# Fitting a nanobody to a DUF3846 domain-containing protein

This site on a DUF3846 domain-containing protein posed a mixed chemical problem. Aromatic and aliphatic side chains lay beside glutamates and exposed backbone, largely in loops, so a binder had to cover greasy surface without stranding polar groups away from water. All structures and binding effects here were computed from modelled interfaces rather than measured.

Target sequence: MSNENKIRILYVQPGKYPEERFVSNELHPLQQLVGGYMQAVYPWSKDKVALVCNDSGKVDGLPLNRYIEDYDVIAGNFFICGFSVEEFCSLTDKQFRYYEKLFRDPELFLPTPIGIMPMKCTPDQYKRLMQERNTANRGER

Starting nanobody: EVQLVESGGGVVQPGGSLRLSCVASRIIYSFFNTAWYRQTPGNQRDWLATILNDTLFMYADSVKGRFTVSRDNAKNTVYLQMNSLRPEDTALYYCRDWTRMYWGQGTLVTVSS

In silico complex, binder last:
């Protein structure tokens, strides 16, 4: 454990199970996690946590990651962290367990007649189905 | 690189009002997560108010009801509206980005008869 100002976060990538990470609570390290400039949103009004994602992820065509009930779908990598009155901070153990369970399973986003629908899957299923979809879209065998 | 600039300080009589501005050269988090502080000589900076997006506002008890934080996304600007000013509000006022990289230079507010 270094003397760096690190915070405990939940890191969520498309097609993967979420991961615990300890990251420097500074602009550039946090931006690297989401692959660009950050957007912070607060979908859970009864909890002091932030969801931090790429601020242009959908426009830049980043892979759709997870659907957030009563908010939106998130594109690209994102992380969950706590917040205080002055800064982002570590997740508590209770917060970490809750959001880890919430985001456990990867999601594949399927077009339907009524819109884009999330389907939970395993990382292996995600990888296989994305390869099949990409091959079909290019017309490759 | 993001730079923060405070402005709007000045001299005002007790009971008066001022609006401070905090301008960033670039949007972070689609916008600021911004806190306001003040400092008198020989003392630590005191936290005053925080704005997260347009939906979360937090205030220190010493300024609640007198100070209001707000944001204009089109101008990349966060405001601190200070009403019912008192001599004890005399201080150097700072804004700060939550990423811990961005302090402003401060703007001086003097409240005197």
């Amino acid at each position: 454990m270094s003397n760096e100002n690190k915070i405990r976060i939940l890191y969520v990538q498309p097609g993967k199970y979420p991961e615990e990470r300890f990251v420097s609570n500074e602009l550039h390290p946090l931006q690297q996690l989401v692959g660009g400039y950050m957007q912070a949103v607060y979908p859970w009004s009864k909890d002091k946590v932030a969801l931090v994602c790429n601020d242009s992820g959908k426009v830049d065509g980043l892979p759709l990651n997870r659907y957030i009930e009563d908010y939106d779908v998130i594109a690209g990598n994102f992380f969950i962290c706590g917040f205080s009155v002055e800064e982002f901070c570590s997740l508590t153990d209770k917060q970490f367990r809750y959001y880890e369970k919430l985001f456990r399973d990867p999601e594949l986003f399927l077009p339907t007649p009524i819109g884009i629908m999330p389907m939970k899957c395993t990382p292996d299923q995600y990888k296989r189905l994305m390869q099949e979809r990409n091959t079909a879209n290019r017309g490759e065998r | 690189e993001v730079q923060l600039v405070e402005s709007g300080g000045g001299v005002v009589q007790p009971g008066g009002s001022l609006r401070l501005s905090c301008v960033a050269s670039r949007i972070i988090y689609s916008f600021f997560n911004t806190a306001w502080y003040r400092q008198t000589p020989g003392n630590q900076r005191d936290w005053l108010a925080t704005i997260l997006n347009d939906t979360l506002f937090m205030y220190a008890d010493s300024v609640k009801g007198r100070f209001t934080v707000s944001r204009d996304n089109a101008k990349n600007t966060v405001y601190l509206q200070m009403n019912s000013l008192r001599p004890e509000d005399t201080a150097l006022y700072y804004c700060r980005d939550w990423t811990r990289m961005y302090w402003g230079q401060g703007t001086l507010v003097t409240v005197s008869s």

Numbering runs sequentially along each chain, and residues belong to the nanobody unless marked as the target's. Each variant was built on the best design so far, called the working design.

## CDR2 and the neighbouring loops

The first variant combined Y29S, N53T and R100S. Y29 in CDR1 had no steady contact. N53 in CDR2 hydrogen-bonded to the target's A40 backbone and rested against its Y42, while R100 in CDR3 hydrogen-bonded to target N5 and formed a salt bridge with target E87. With these changes in place, predicted binding fell. The complex could not be modelled reliably, so no contacts explained the loss.

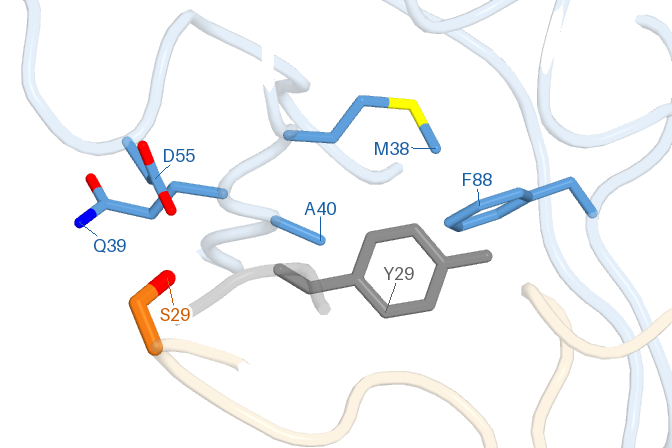
Y29S overlaid on the earlier pose near target Q39 and D55, with the old side chain gray, the new one orange and target residues blue. Only one of the repeated predictions is pictured each time, with dashes for its possible hydrogen bonds; the text follows the consensus of the predictions, so the two can differ.

Next came N33F, T50V and N53I. N33 in CDR1 hydrogen-bonded to target Y42, while T50 and N53 in CDR2 bonded to the target backbone at V85 and A40, respectively. The changes were predicted to leave the nanobody binding less tightly. No dependable pose emerged, but adding three nonpolar side chains may have left polar target groups without partners.

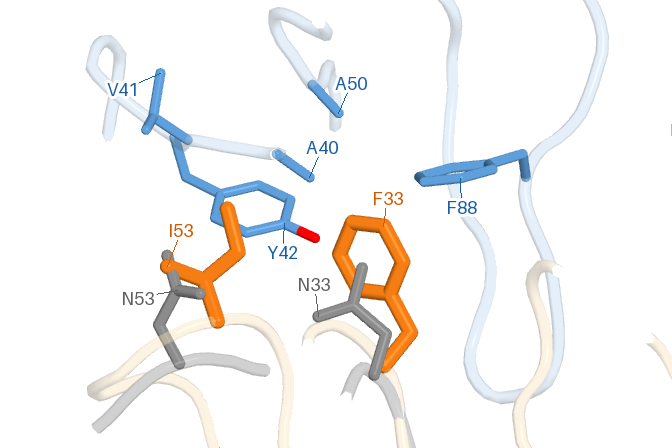
N33F and N53I overlaid on the earlier pose near target A40 and Y42.

R26F, T50K and Y102F altered residues lying against target Y37, V85 and L27, respectively, one in each CDR. Modelled with the target, this variant was seemingly a weaker binder. Its placement was uncertain, though a long, charged lysine might fit poorly beside target V85.

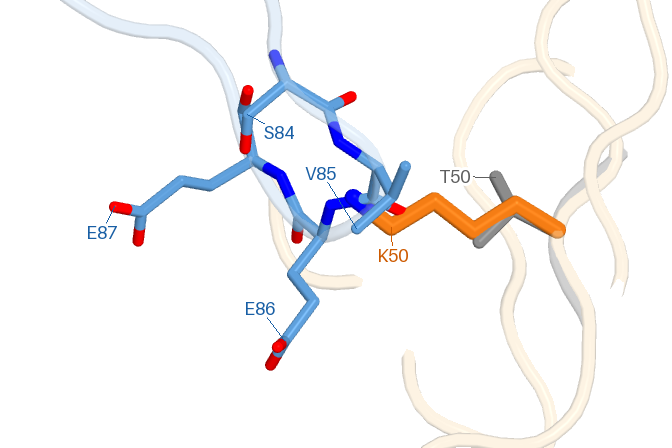
T50K overlaid on the earlier pose beside target S84 through E87.

Within CDR1, N33Q lengthened the amide that bonded to target Y42, and A35R replaced an alanine with no steady contact. The predicted takeaway was that binding deteriorated. Without a trustworthy pose, crowding by the much larger arginine remained only a guess.

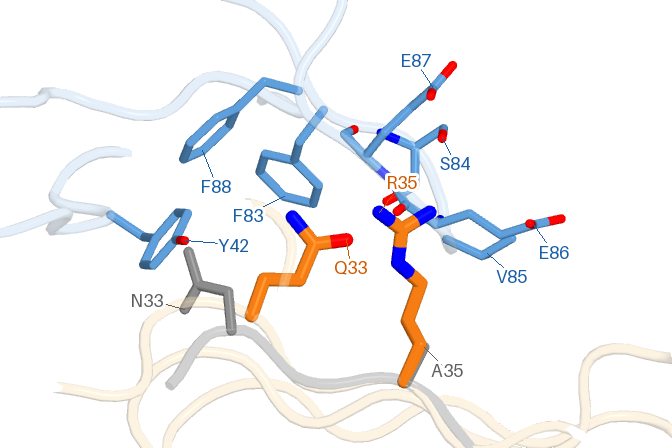
N33Q and A35R overlaid on the earlier pose near target Y42 and F83 through F88.

## CDR3 and the target's acidic loop

R26K, L52W and W98Y came together. R26 touched target Y37, and L52 in CDR2 lay against target Y42 and F83. W98 in CDR3 spanned the target loop from F83 to F88, hydrogen-bonding to its E86 backbone. Per the model, the changes probably impaired recognition. No reliable geometry emerged, although tryptophan may have been too bulky at 52. The starting nanobody remained the working design.

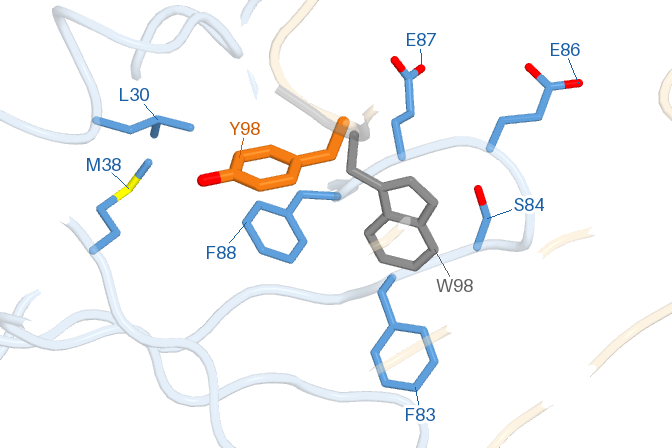
W98Y with target M38, F83, E86 and F88.

Another variant paired N53S with W98F, shortening the residue bonded to target A40 and shrinking the ring on the acidic loop. With both in place, predicted binding rose sharply, and they were carried forward. S53 had no steady contact, F98 lay against target V85 through F88, and M58 gained contact with target F83. The smaller ring may have seated well enough to outweigh the lost hydrogen bonds, but neither change was tested alone.

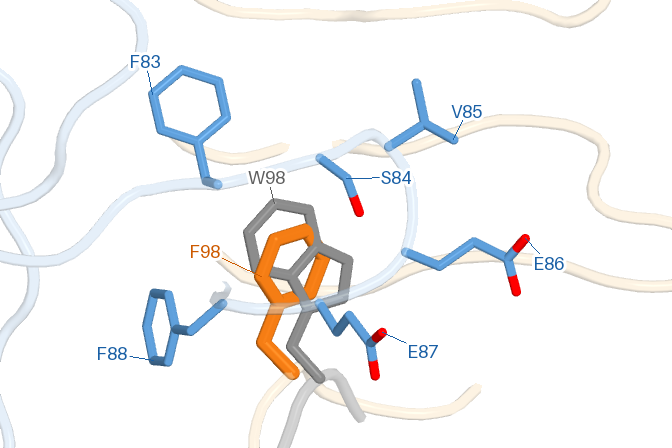
W98F beside target F83 through F88.

Y29S was then combined with T99I and M101R in CDR3. In the working design, T99 touched target L27 and M38, while Y29 and M101 had no steady partners. These changes probably left the nanobody binding more tightly in the model, and all were kept.

S29 grazed target D55, and I99 nestled against target M38, A40 and F88. R101 hydrogen-bonded to the side chain and backbone of target N25 and formed a salt bridge with target E26. R96 and R100 gained bonds to the target backbone, while T50 and F98 lost their packing against target V85. Matching isoleucine to a greasy patch and arginine to an acidic edge plausibly helped.

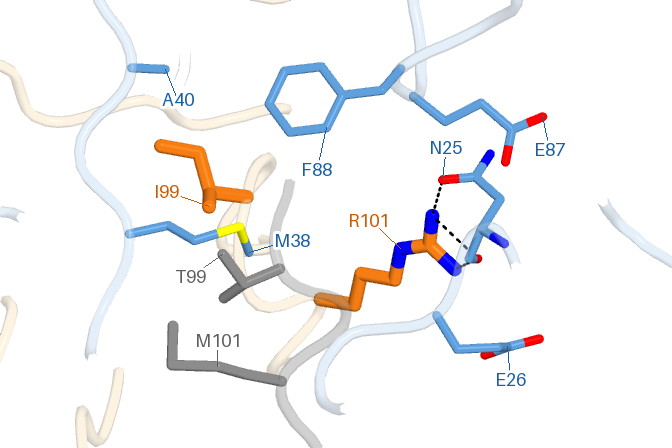
T99I and M101R near target N25, E26, M38 and A40, with the old binder overlaid on the new pose.

N33Q, T34V and R100S followed. N33 bonded to target Y42, its CDR1 neighbour T34 had no steady contact, and R100 now touched target L27 and bonded to the target's M38 backbone. The modelled variant was seemingly a stronger binder and became the working design.

Q33 kept the bond to target Y42, leaned on its ring and reached the target's A40 backbone. V34 made no steady contact, and S100 still touched target L27. R101 gained a salt bridge with target E87, while R96 lost its backbone bond. Glutamine's reach may have helped, which would implicate A35R in the earlier N33Q variant, although the backgrounds differed.

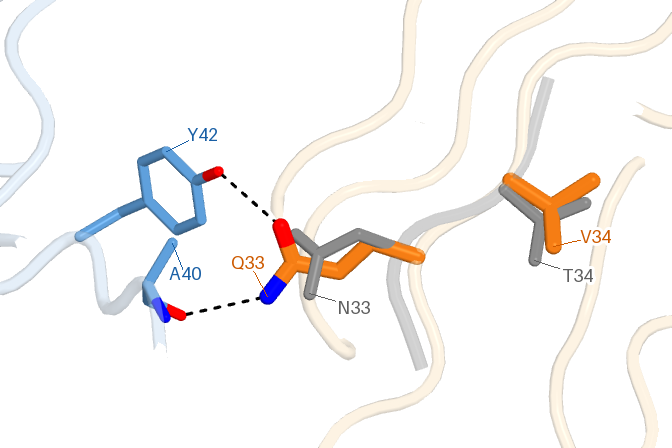
N33Q and T34V with target A40 and Y42.

## The CDR1 edge

I28S and F32L in CDR1, with D54G in CDR2, replaced residues lacking steady target contacts. In the prediction, binding held steady, and the changes were not kept. S28 hydrogen-bonded to target D55, while L32 and G54 stayed unengaged. An exposed hydrogen bond may gain little over bonding to water.

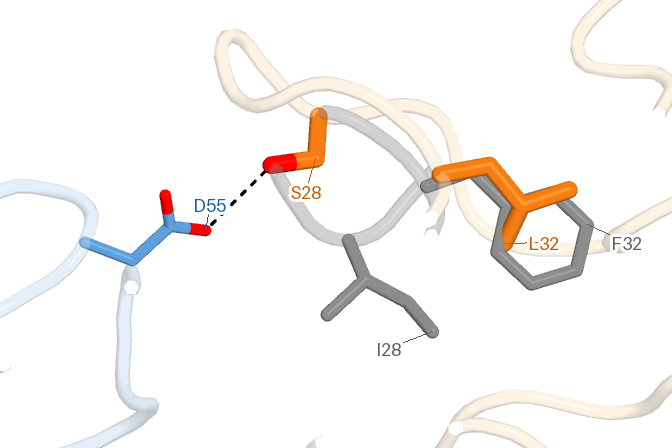
I28S and F32L with target D55.

S30K and S100T replaced a CDR1 serine that brushed target Q39 and D55 and the CDR3 serine against target L27. Per the model, recognition probably stayed intact, and the working design stood. K30 only skimmed target Q39 and Y71, T100 kept the serine's contact, and R101 lost its salt bridge to target E87. Neither larger side chain appeared to find much more to hold.

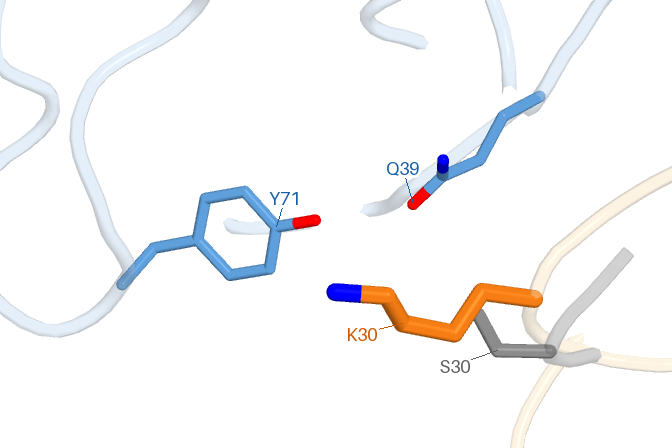
S30K near target Q39 and Y71.

## Around the target's aromatic residues

Q33F, L52F and F98H changed the glutamine bonded to target A40 and Y42, the leucine against target Y42 and F83, and the ring against target E86 through F88. With these in place, computed binding fell, and they were dropped.

The pose shifted. F33 took over target E86 through F88, H98 touched only target F88, and F52 kept the leucine's partners. CDR1 gained other contacts, but framework W47 lost its hold on the target's V85 backbone and E86, and M58 left target F83. Losing glutamine's hydrogen bonds and the nonpolar ring at 98 may both have contributed.

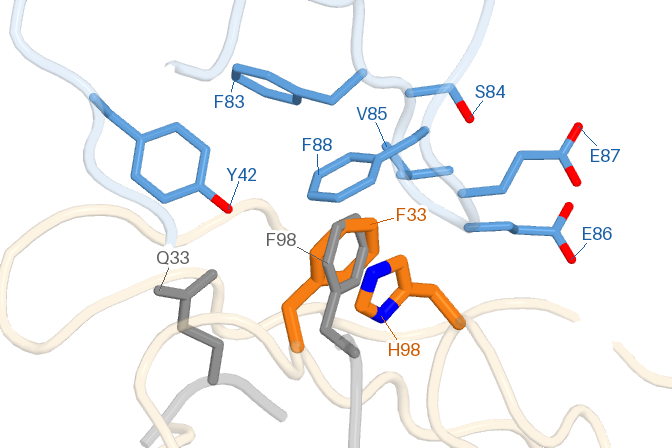
F98H and Q33F with target Y42 and F83 through F88.

L56F enlarged a CDR2 residue lying on target Y42 and F83, while F98Y added a hydroxyl to the ring on the acidic loop. The pair probably left the modelled nanobody binding about as tightly, and was not adopted. Both kept their partners, with F56 also reaching target S45 and Y98 bonding to the target backbone at S84 and E87. However, S100 left target L27 and R101 lost its salt bridge, so gains and losses may have cancelled.

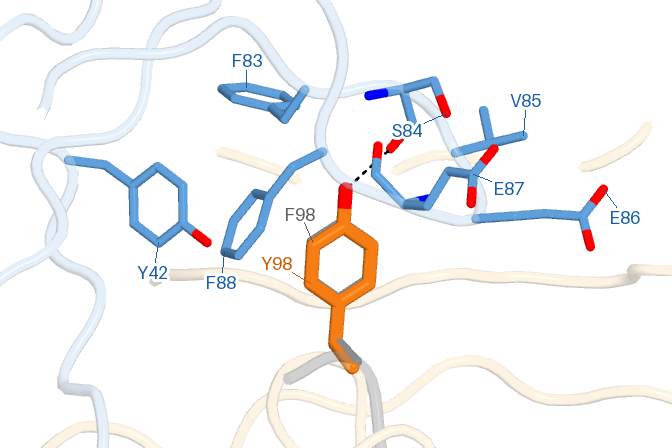
F98Y with target S84, E87 and F88.

L56G and F98H revisited those positions, removing the side chain against target Y42 and F83 and making the ring on the loop polar. This variant was seemingly a far weaker binder in the model and was set aside. G56 had no steady contact. H98 bonded to target Y42 and the target's S84 backbone amid the aromatic rings, but Q33 lost its bond to target A40, and framework Y37 its bond to target E86. Stripping away leucine's hydrophobic cover plausibly compounded a poor match for histidine.

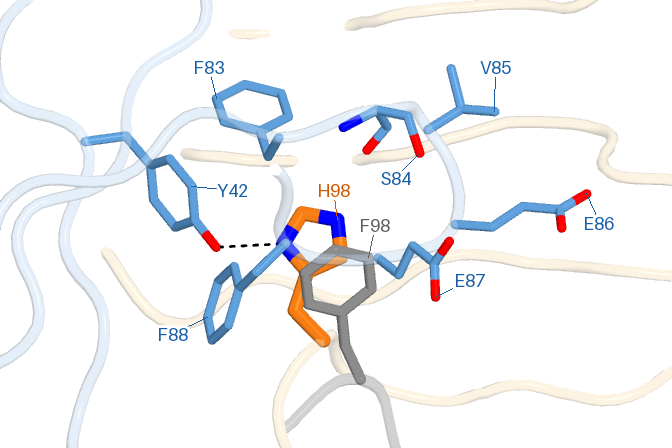
F98H with target Y42, F83, S84 and F88.

L52I, L56F and R101E altered both leucines on target Y42 and F83, plus the arginine holding target N25 and E87. The takeaway was that predicted binding deteriorated greatly, leaving the working design unchanged. No credible pose was found. Since L56F had been tolerated before, repulsion between E101 and the target's glutamates was a reasonable suspect, though L52I could have contributed.

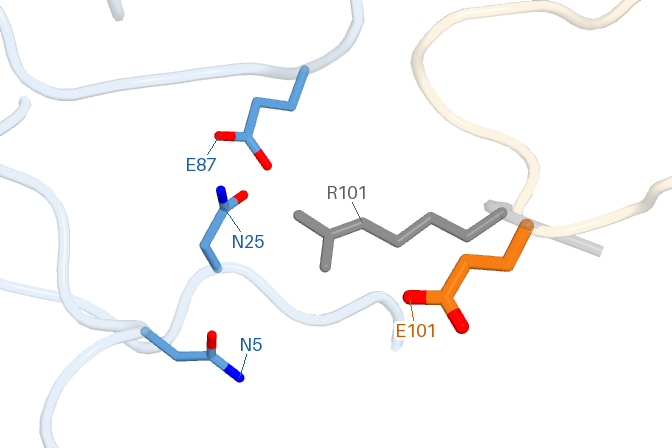
R101E with target N5, N25 and E87.

In CDR2, T55E replaced a residue without steady contacts, and L56I reshaped the leucine on target Y42 and F83. Per the model, recognition was probably unchanged, and neither was kept. E55 found no partner, I56 covered the same rings, and M58 gained contact with target S84. Position 56 apparently accepted several hydrophobic shapes.

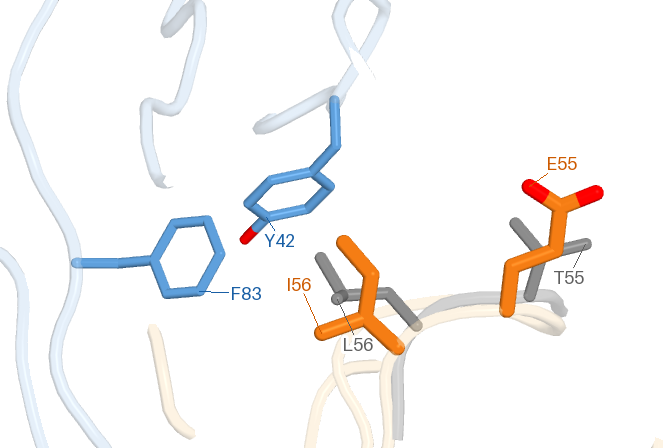
L56I and T55E with target Y42 and F83.

## The whole interface

The best design carried Y29S, N33Q, T34V, N53S, W98F, T99I, R100S and M101R. Its interface was modelled with confidence, and its predicted binding was far better than the starting nanobody's.

Final sequence: EVQLVESGGGVVQPGGSLRLSCVASRIISSFFQVAWYRQTPGNQRDWLATILSDTLFMYADSVKGRFTVSRDNAKNTVYLQMNSLRPEDTALYYCRDFISRYWGQGTLVTVSS

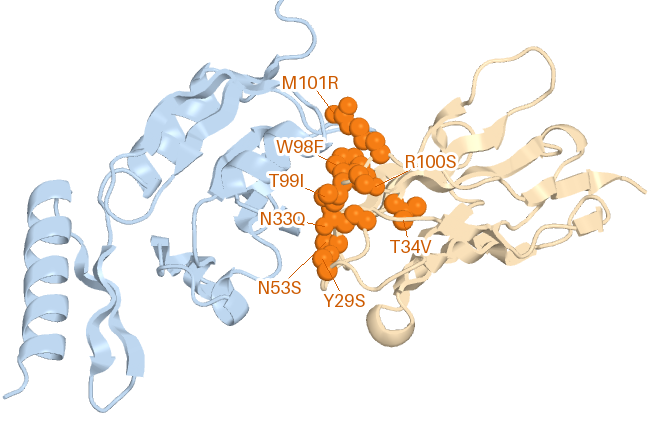
The final complex, with the target pale blue, the binder pale orange and side chains differing from the start as orange spheres.

The predictions favored hydrophobic cover for target Y42 and F83, supplied by leucine at 52 and a sizeable nonpolar residue at 56. They favored phenylalanine at 98 on the acidic loop, with tyrosine tolerated, and isoleucine at 99 against target M38 and A40. Polar support came from glutamine at 33 for target A40 and Y42, and arginine at 101 for target N25 and E87, while the unchanged Y37, W47, T50 and M58 held the loop around target V85 and E86.

The predictions disfavored variants with glutamate at 101 or glycine at 56 most strongly, followed by others carrying histidine at 98, phenylalanine at 33, arginine at 35, threonine or isoleucine at 53, or replacements at 50 or 52. Because the changes always came in groups, each single-position preference remained an inference.